The starting design was a nanobody directed at an archaeal acyl carrier protein, and it sat against the target mainly through CDR2 and CDR3.

Target sequence: MTLDEEFKKQTVQLIEQTLELYKSAGVSPRIGEVWDVKNIGDFLCGFFVGEMVGSALSAFQVYHHREPTADEHMEIVNLVENYSKLIQEFFAKFN

Starting nanobody: QVQLVESGGGLAKPGGSLRLSCVATGTISNFLKVGWYRQAPGKDRELVAEIIGFFFVKYADSVKGRFTISRDDAKNAVYLQMSDLKSEDTAVYYCNIVRPRNVFDLRDTDSYWGQGTRVTVSS

Backbone model:
Amino acid sequence: MTLDEEFKKQTVQLIEQTLELYKSAGVSPRIGEVWDVKNIGDFLCGFFVGEMVGSALSAFQVYHHREPTADEHMEIVNLVENYSKLIQEFFAKFN
Amino acid sequence: QVQLVESGGGLAKPGGSLRLSCVATGTISNFLKVGWYRQAPGKDRELVAEIIGFFFVKYADSVKGRFTISRDDAKNAVYLQMSDLKSEDTAVYYCNIVRPRNVFDLRDTDSYWGQGTRVTVSS
């Protein structure tokens, strides 16, 4: 099975809307209170990738009422990874 | 059903400090934004500070460097630490939570408001 085109479109839209939501925000000091990280931008980038994959997996369950197959799960990961350059450039500003 | 209760408002002198608290009944997990707005007499309600997701914060330009928003998930609470208060900070302060209704469209949201806590800054 493969992801339908509407689901893919909505996943991309979520990535874009979430980046726009963060666009003019600063970083919470909470990160330094919990995590000992050398590069805050890379940390946030990794968290964002996980957040987008996790949100898409959750949405899959809501819309299809089943777990994604291994192929569908990989397609979700690939959708997020197709935005890797844009995502990395966005979070580089916090380095 | 989410209910929000603000506290900590009151009278302060210019240069003083106050700490506002907002305690939610119910869970505040899976929120898009949580924060503080204020409304002065005769003006529109304006954003003061908000936490966006887990790691992002946003402040109105007029309060940057003076106000700090924080949250305590164990207490189901959001705080606004106000320092170096000015007369223009006089307003009713409202706690706000925005939650997504739709997993894919972040504009499709539910918004919850407290009743407000009054802050007066005067000589």

Numbering is sequential along each chain, not by an antibody scheme. In CDR2, Phe55 lay against target Ile31, Phe43, Leu44 and Phe47, and Phe56 against target Tyr22, Ala25, Leu44 and Phe94. The backbones of binder Phe55 and Val57 hydrogen-bonded to a target loop at Ser28 and Gly26. In CDR3, Phe104 and Leu106 covered the target helix around Leu14.

Nothing was measured in a laboratory: the structures were predicted, and each outcome reflects a model's assessment of the interface.

## Variant 1: CDR2 replacements

With Ile52→Thr, Phe54→Val, Phe55→Asp and Phe56→Leu in the nanobody, the modelled interface deteriorated sharply. No reliable pose emerged. Shrinking the side chains facing target Leu21, Tyr22 and Phe47 while adding a charge probably suited this hydrophobic surface poorly.

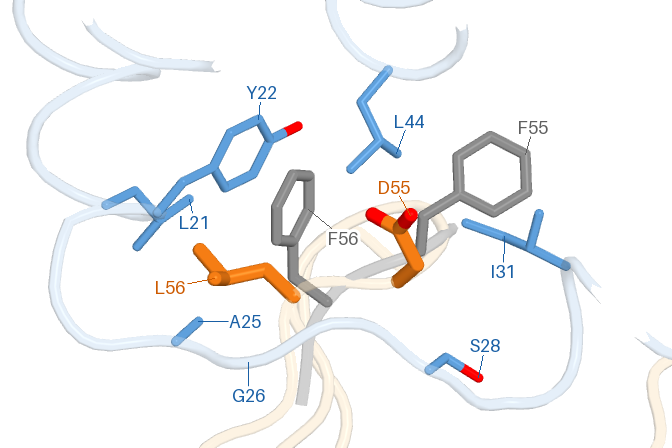
Phe55→Asp and Phe56→Leu are overlaid on the earlier pose, with old side chains gray, new ones orange, and target residues including Tyr22, Ile31 and Leu44 blue. Throughout, dashed lines are the polar contacts of just the one model drawn; only those that persist from model to model count as bonds in the text.

## Variant 2: position 33

Lys33→Met in CDR1 made the modelled interface deteriorate. The lysine had only grazed target Leu21, and methionine found no consistent partner, while binder Lys58 gained contact with target Ala25. These contacts did not explain the decline.

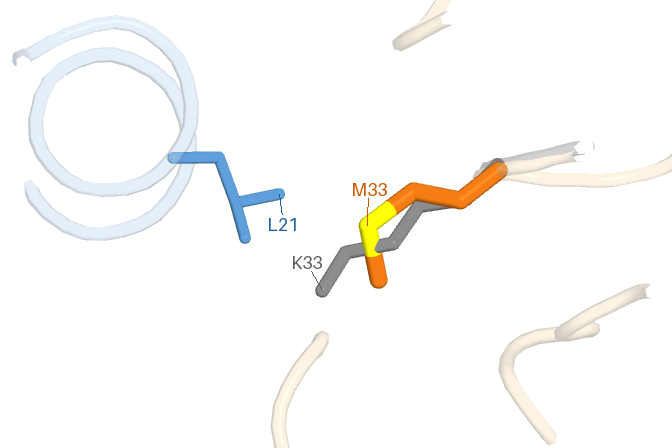
Lys33→Met is shown with target Leu21.

## Variant 3: CDR2 and position 106

Combining Phe55→Met, Phe56→Asn, Lys58→Tyr and Leu106→Ser caused a large deterioration. The nanobody could no longer be placed with confidence. Lost hydrophobic packing in both loops was a plausible cause, though no replacement could be singled out.

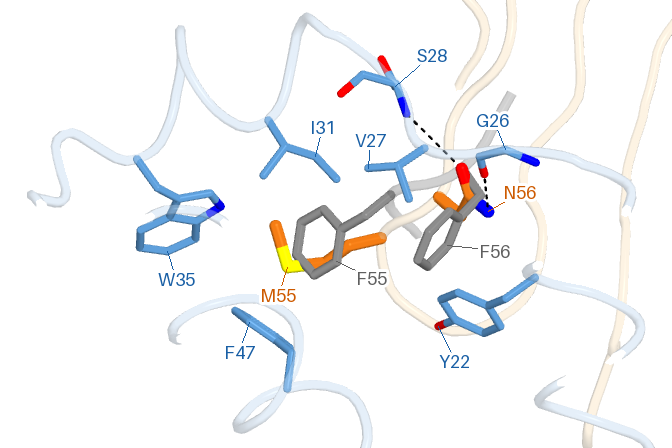
Phe55→Met and Phe56→Asn appear with target Tyr22, Ile31, Trp35 and Phe47.

## Variant 4: position 55

The modelled interface deteriorated greatly with Phe55→Val alone. Valine kept the backbone hydrogen bond to target Ser28 and still touched Ile31 and Phe47, but no longer reached Phe43 or Leu44. Binder Phe54 also lost target Phe47. The site apparently needed more reach than a short, branched side chain offered.

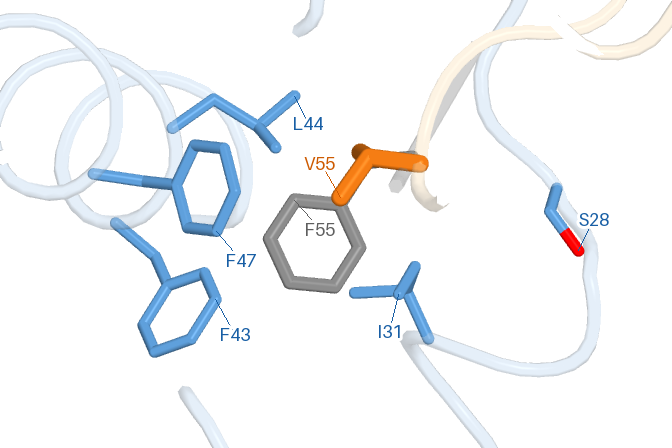
Phe55→Val is shown among target Ser28, Ile31, Phe43, Leu44 and Phe47.

## Variant 5: position 56

Phe56→Trp improved the modelled interface and was carried forward into the baseline, the best design so far. Tryptophan kept the phenylalanine's partners and added target Gly26, Val27 and Phe91. Its larger ring system probably filled the space between loop and helices more fully, outweighing the loss of binder Lys58's hydrogen bond to target Ser24.

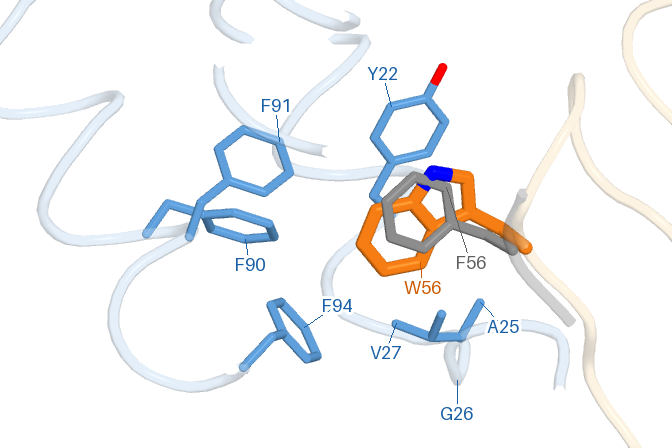
Phe56→Trp appears with target Tyr22, Gly26, Val27, Phe91 and Phe94.

## Variant 6: CDR2 and CDR3 pairs

Trp56→Val, Val57→Lys, Val103→Ile and Phe104→Leu together brought a steep deterioration from the new baseline. With no dependable pose, the new contacts were unknown. Removing the tryptophan's broad packing may have contributed.

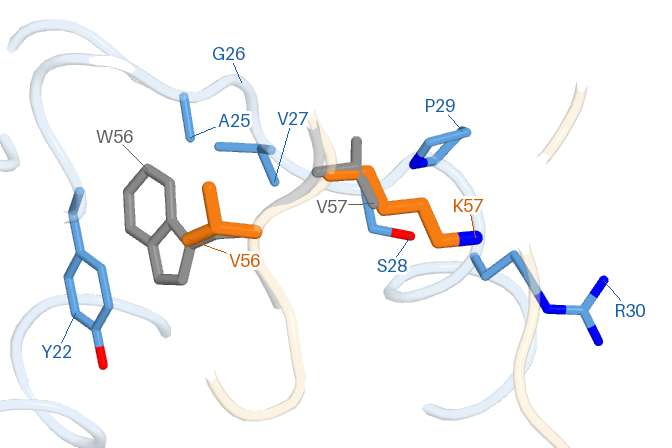
Trp56→Val and Val57→Lys are overlaid on the earlier pose beside target Tyr22 and Ala25 through Arg30.

## Variant 7: position 32

After Leu32→Trp in CDR1, the modelled interface deteriorated. Like leucine, the bulkier residue rested only on target Leu21. Binder Trp56 gained target Phe90, but binder Ile52 and Val103 lost target Tyr22 and Ser55, respectively, suggesting that the extra bulk disturbed the fit.

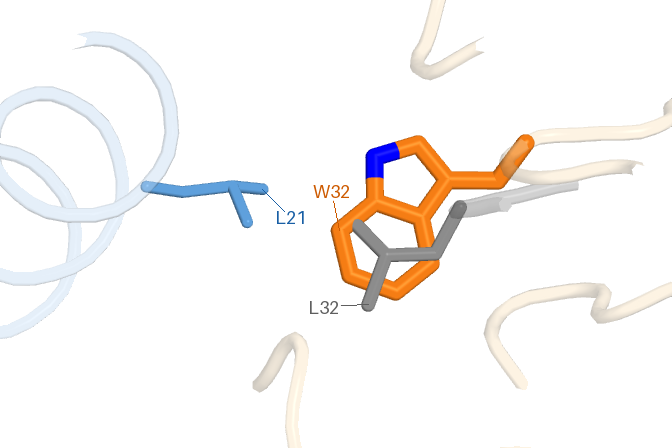
Leu32→Trp is shown beside target Leu21.

## Variant 8: positions 54, 55, 104 and 107

The modelled interface improved with Phe54→Leu, Phe55→Tyr, Phe104→Leu and Arg107→Lys, and all four entered the baseline. Tyr55 retained the earlier ring's contacts, reached target Arg30 and Trp35, and hydrogen-bonded to the latter, in keeping with its added hydroxyl. Leu54 still met target Phe47. Leu104 gave up target Thr11 and Tyr63 but formed a backbone hydrogen bond to Gln13, while Lys107, like the arginine, only brushed target Gln17.

In the framework, Asp73 formed a salt bridge with target Arg30, although binder Arg71 brought a like charge close. Binder Lys58 regained its bond to target Ser24. Tyrosine offered an attractive explanation, but its effect was not isolated.

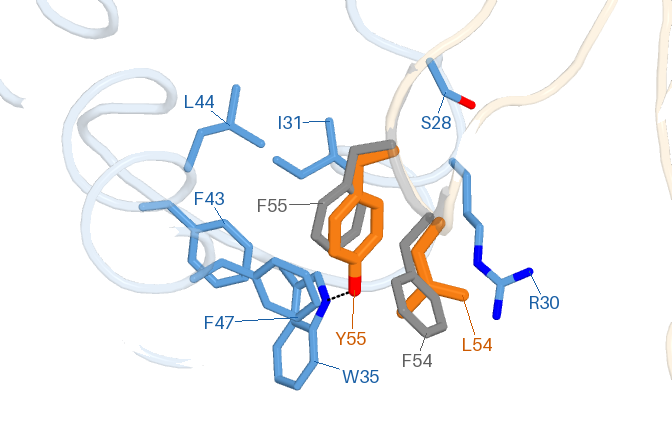
Phe55→Tyr and Phe54→Leu appear with target Arg30, Ile31, Trp35 and Phe47.

## Variant 9: all three CDRs

Leu32→Ile, Leu54→Pro, Asn102→Lys and Asp105→Glu made the modelled interface deteriorate. Proline maintained contact with target Phe47, but Ile32 scarcely reached target Leu21, and Glu105 lacked the aspartate's hydrogen bond to target Gln17. Position 102 had no steady partner either way. Binder Leu104 also lost its bond to target Gln13, so several small losses may have accumulated.

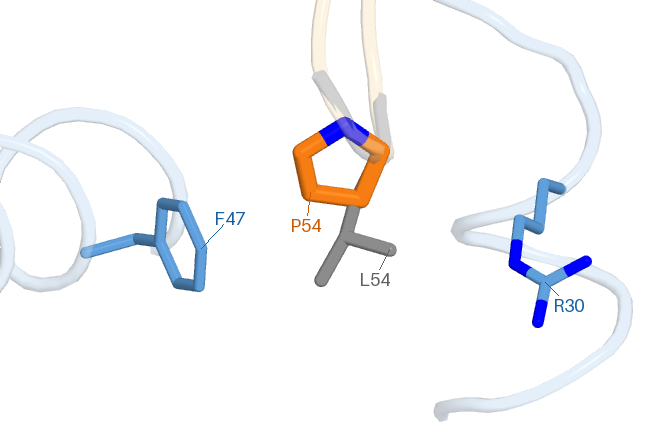
Leu54→Pro is shown with target Arg30 and Phe47.

## Variant 10: asparagine at 103

A severe deterioration followed Val103→Asn. Valine had rested against target Ser55 and Ala59, whereas the variant had no trustworthy pose. A polar amide was probably a poor substitute at this small packing site.

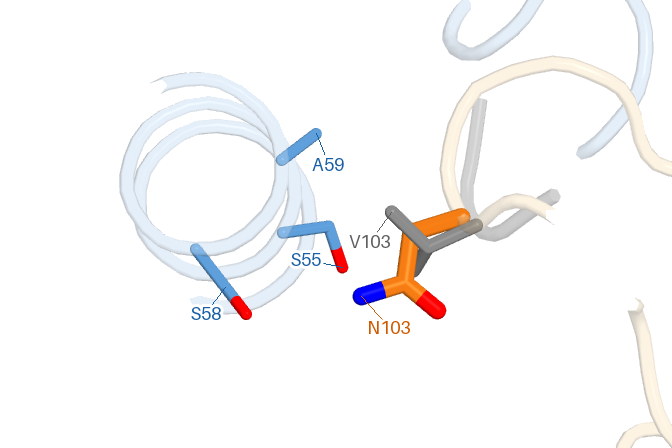
Val103→Asn appears with target Ser55, Ser58 and Ala59.

## Variant 11: leucine at 103

Val103→Leu left the modelled interface essentially unchanged, and the baseline kept valine. Leucine held on to target Ala59 and exchanged Ser55 for Ser58. Set beside asparagine, this suggested that nonpolar character mattered more than exact shape.

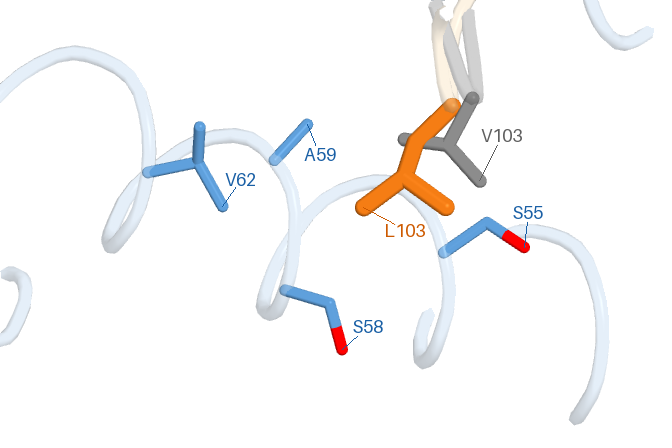
Val103→Leu is shown with target Ser55, Ser58, Ala59 and Val62.

## Variant 12: charge at 33

With Lys33→Glu, the modelled interface deteriorated sharply. Both residues merely skimmed target Leu21, yet binder Tyr55 lost target Phe43, Trp56 lost target Gly26, and the salt bridge to target Arg30 disappeared. Since removing the charge had hurt and reversing it hurt greatly, lysine may have complemented the acidic target at a distance or supported the binder's loops.

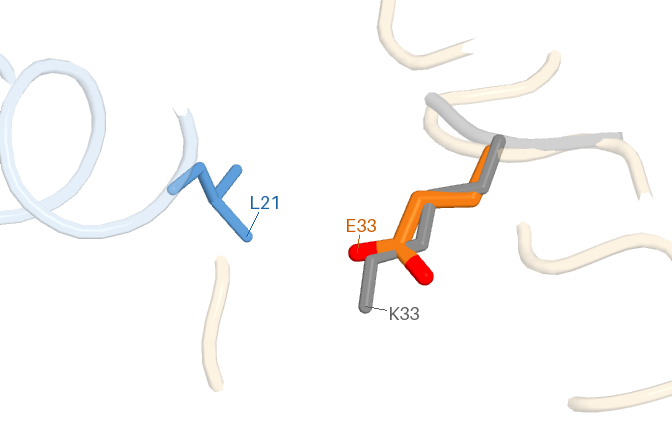
Lys33→Glu appears beside target Leu21.

## Variant 13: aromatic placement

Tyr55→Val, Trp56→Val, Leu104→Phe and Leu106→Phe produced a large deterioration. The pose was too uncertain to interpret, but adding rings to CDR3 apparently could not compensate for removing them from CDR2.

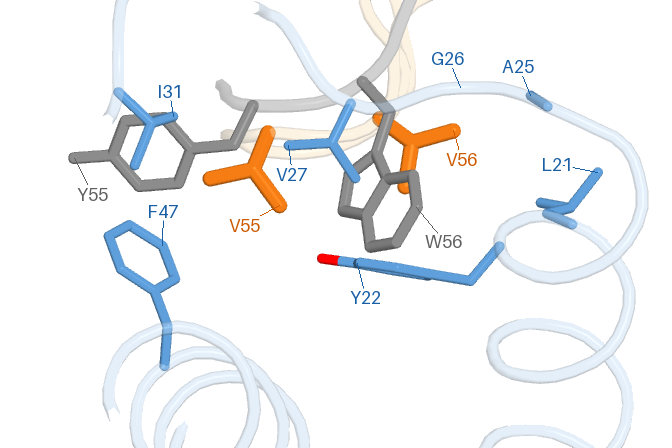
Tyr55→Val and Trp56→Val are shown with target Tyr22, Val27, Ile31 and Phe47.

## Variant 14: position 55 and CDR3

Under Tyr55→Phe, Asn102→Thr, Val103→Ala and Leu104→Phe, the modelled interface deteriorated. Position 55 lost target Arg30 and Trp35, including the hydrogen bond, and the framework salt bridge vanished. Ala103 made only glancing contact, Phe104 lacked the bond to target Gln13, and Thr102 had no steady partner. This fitted a useful role for the tyrosine hydroxyl without proving it.

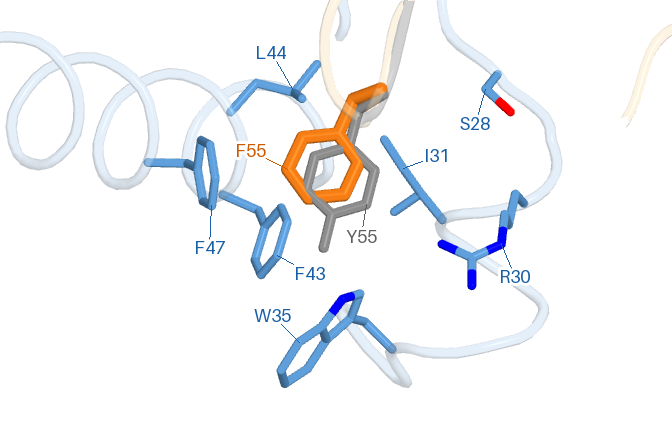
Tyr55→Phe appears among target Arg30, Ile31, Trp35 and Phe47.

## Variant 15: valine at 56

On its own, Trp56→Val made the modelled interface deteriorate. Of the tryptophan's target partners only Tyr22 remained, which again pointed to a site suited to a large ring. Binder Lys58 switched its hydrogen bonding from target Ser24 to the backbones of target Leu21 and Lys23.

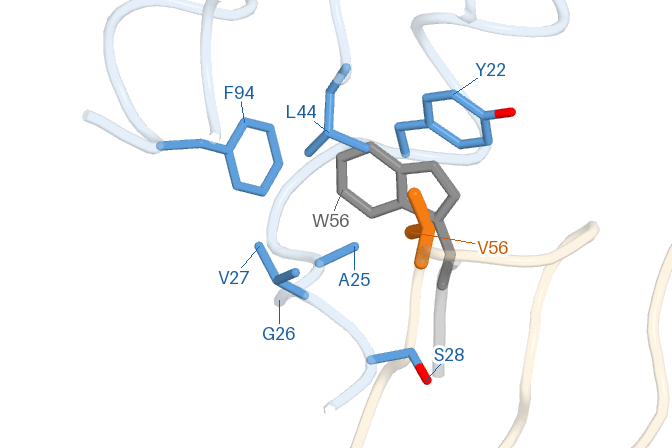
Trp56→Val is shown with target Tyr22, Val27, Leu44 and Phe94.

## Variant 16: glutamate at 55

The modelled interface deteriorated severely with Tyr55→Glu, and no reliable pose remained. Glutamate can accept hydrogen bonds, but it probably could not replace the ring's packing, and burying its charge among target Ile31, Phe43 and Leu44 would be costly.

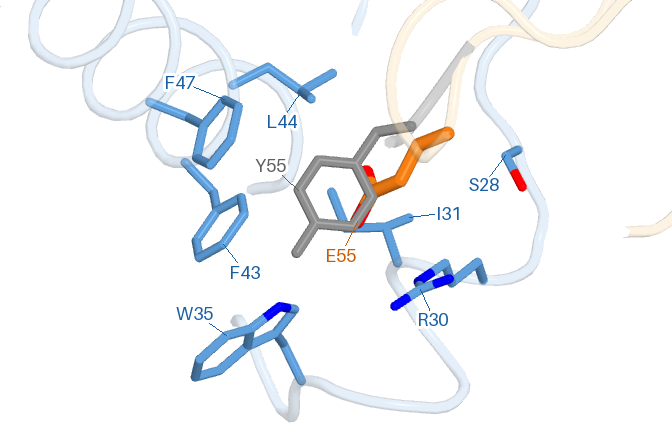
Tyr55→Glu is overlaid on the earlier pose with target Ile31, Trp35, Phe43 and Phe47.

## Variant 17: positions 52, 57, 58 and 106

Ile52→Met, Val57→Trp, Lys58→Ser and Leu106→Thr led to a steep deterioration. Trp57 spread along the target loop from Gly26 to Pro29, and Met52 traded target Tyr22 for Ala25. Ser58 lost the bond to target Ser24, while Thr106 hydrogen-bonded to target Gln17 but no longer covered Leu14 or Thr18. The salt bridge and the bond to target Gln13 also went. The added loop contact apparently did not offset these losses.

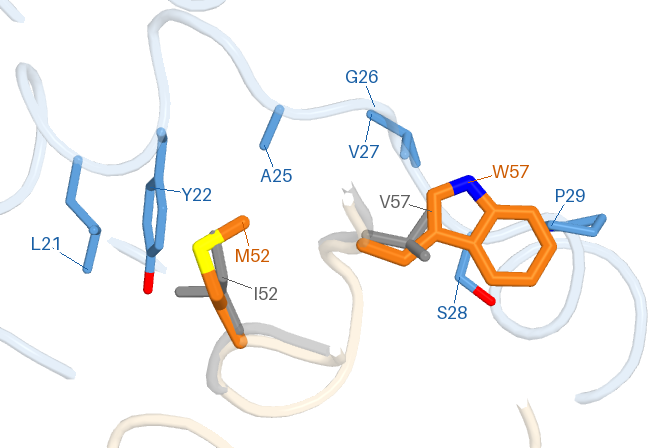
Val57→Trp and Ile52→Met appear with target Leu21, Tyr22 and Ala25 through Pro29.

## The resulting design

Variant 8 was the best overall, carrying Phe54→Leu, Phe55→Tyr, Phe56→Trp, Phe104→Leu and Arg107→Lys. Its modelled interface was confidently placed and greatly improved over the start.

Final nanobody: QVQLVESGGGLAKPGGSLRLSCVATGTISNFLKVGWYRQAPGKDRELVAEIIGLYWVKYADSVKGRFTISRDDAKNAVYLQMSDLKSEDTAVYYCNIVRPRNVLDLKDTDSYWGQGTRVTVSS

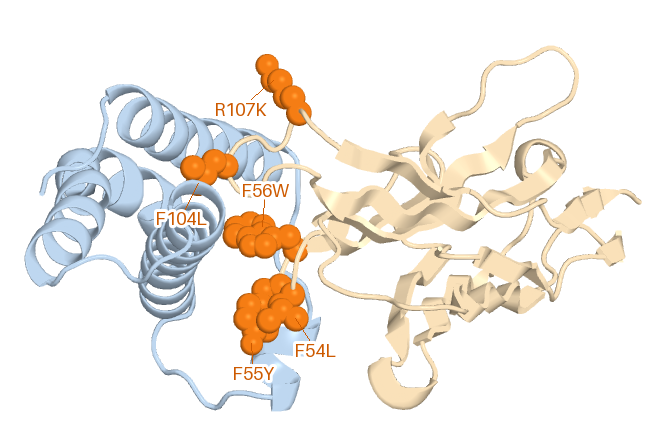
The whole complex shows the target in pale blue and the binder in pale orange, with side chains that differ from the start as orange spheres.

## What the predictions favored

The predictions favored large aromatics at binder positions 55 and 56: tyrosine against target Ile31, Phe43 and Phe47 with a hydrogen bond to Trp35, and tryptophan among target Tyr22, Phe91 and Phe94. Backbone pairing with target Gly26 and Ser28 accompanied them.

In CDR3, they favored valine or leucine at 103. The best design also had leucines at 104 and 106 over target Leu14, and Asp105 bonded to target Gln17, though these positions were never varied alone. Lysine was preferred at 33 despite little direct contact.

The replacements to avoid, on these predictions, were valine at 55 or 56, a negative charge at 33 or 55, methionine at 33, asparagine at 103 and tryptophan at 32.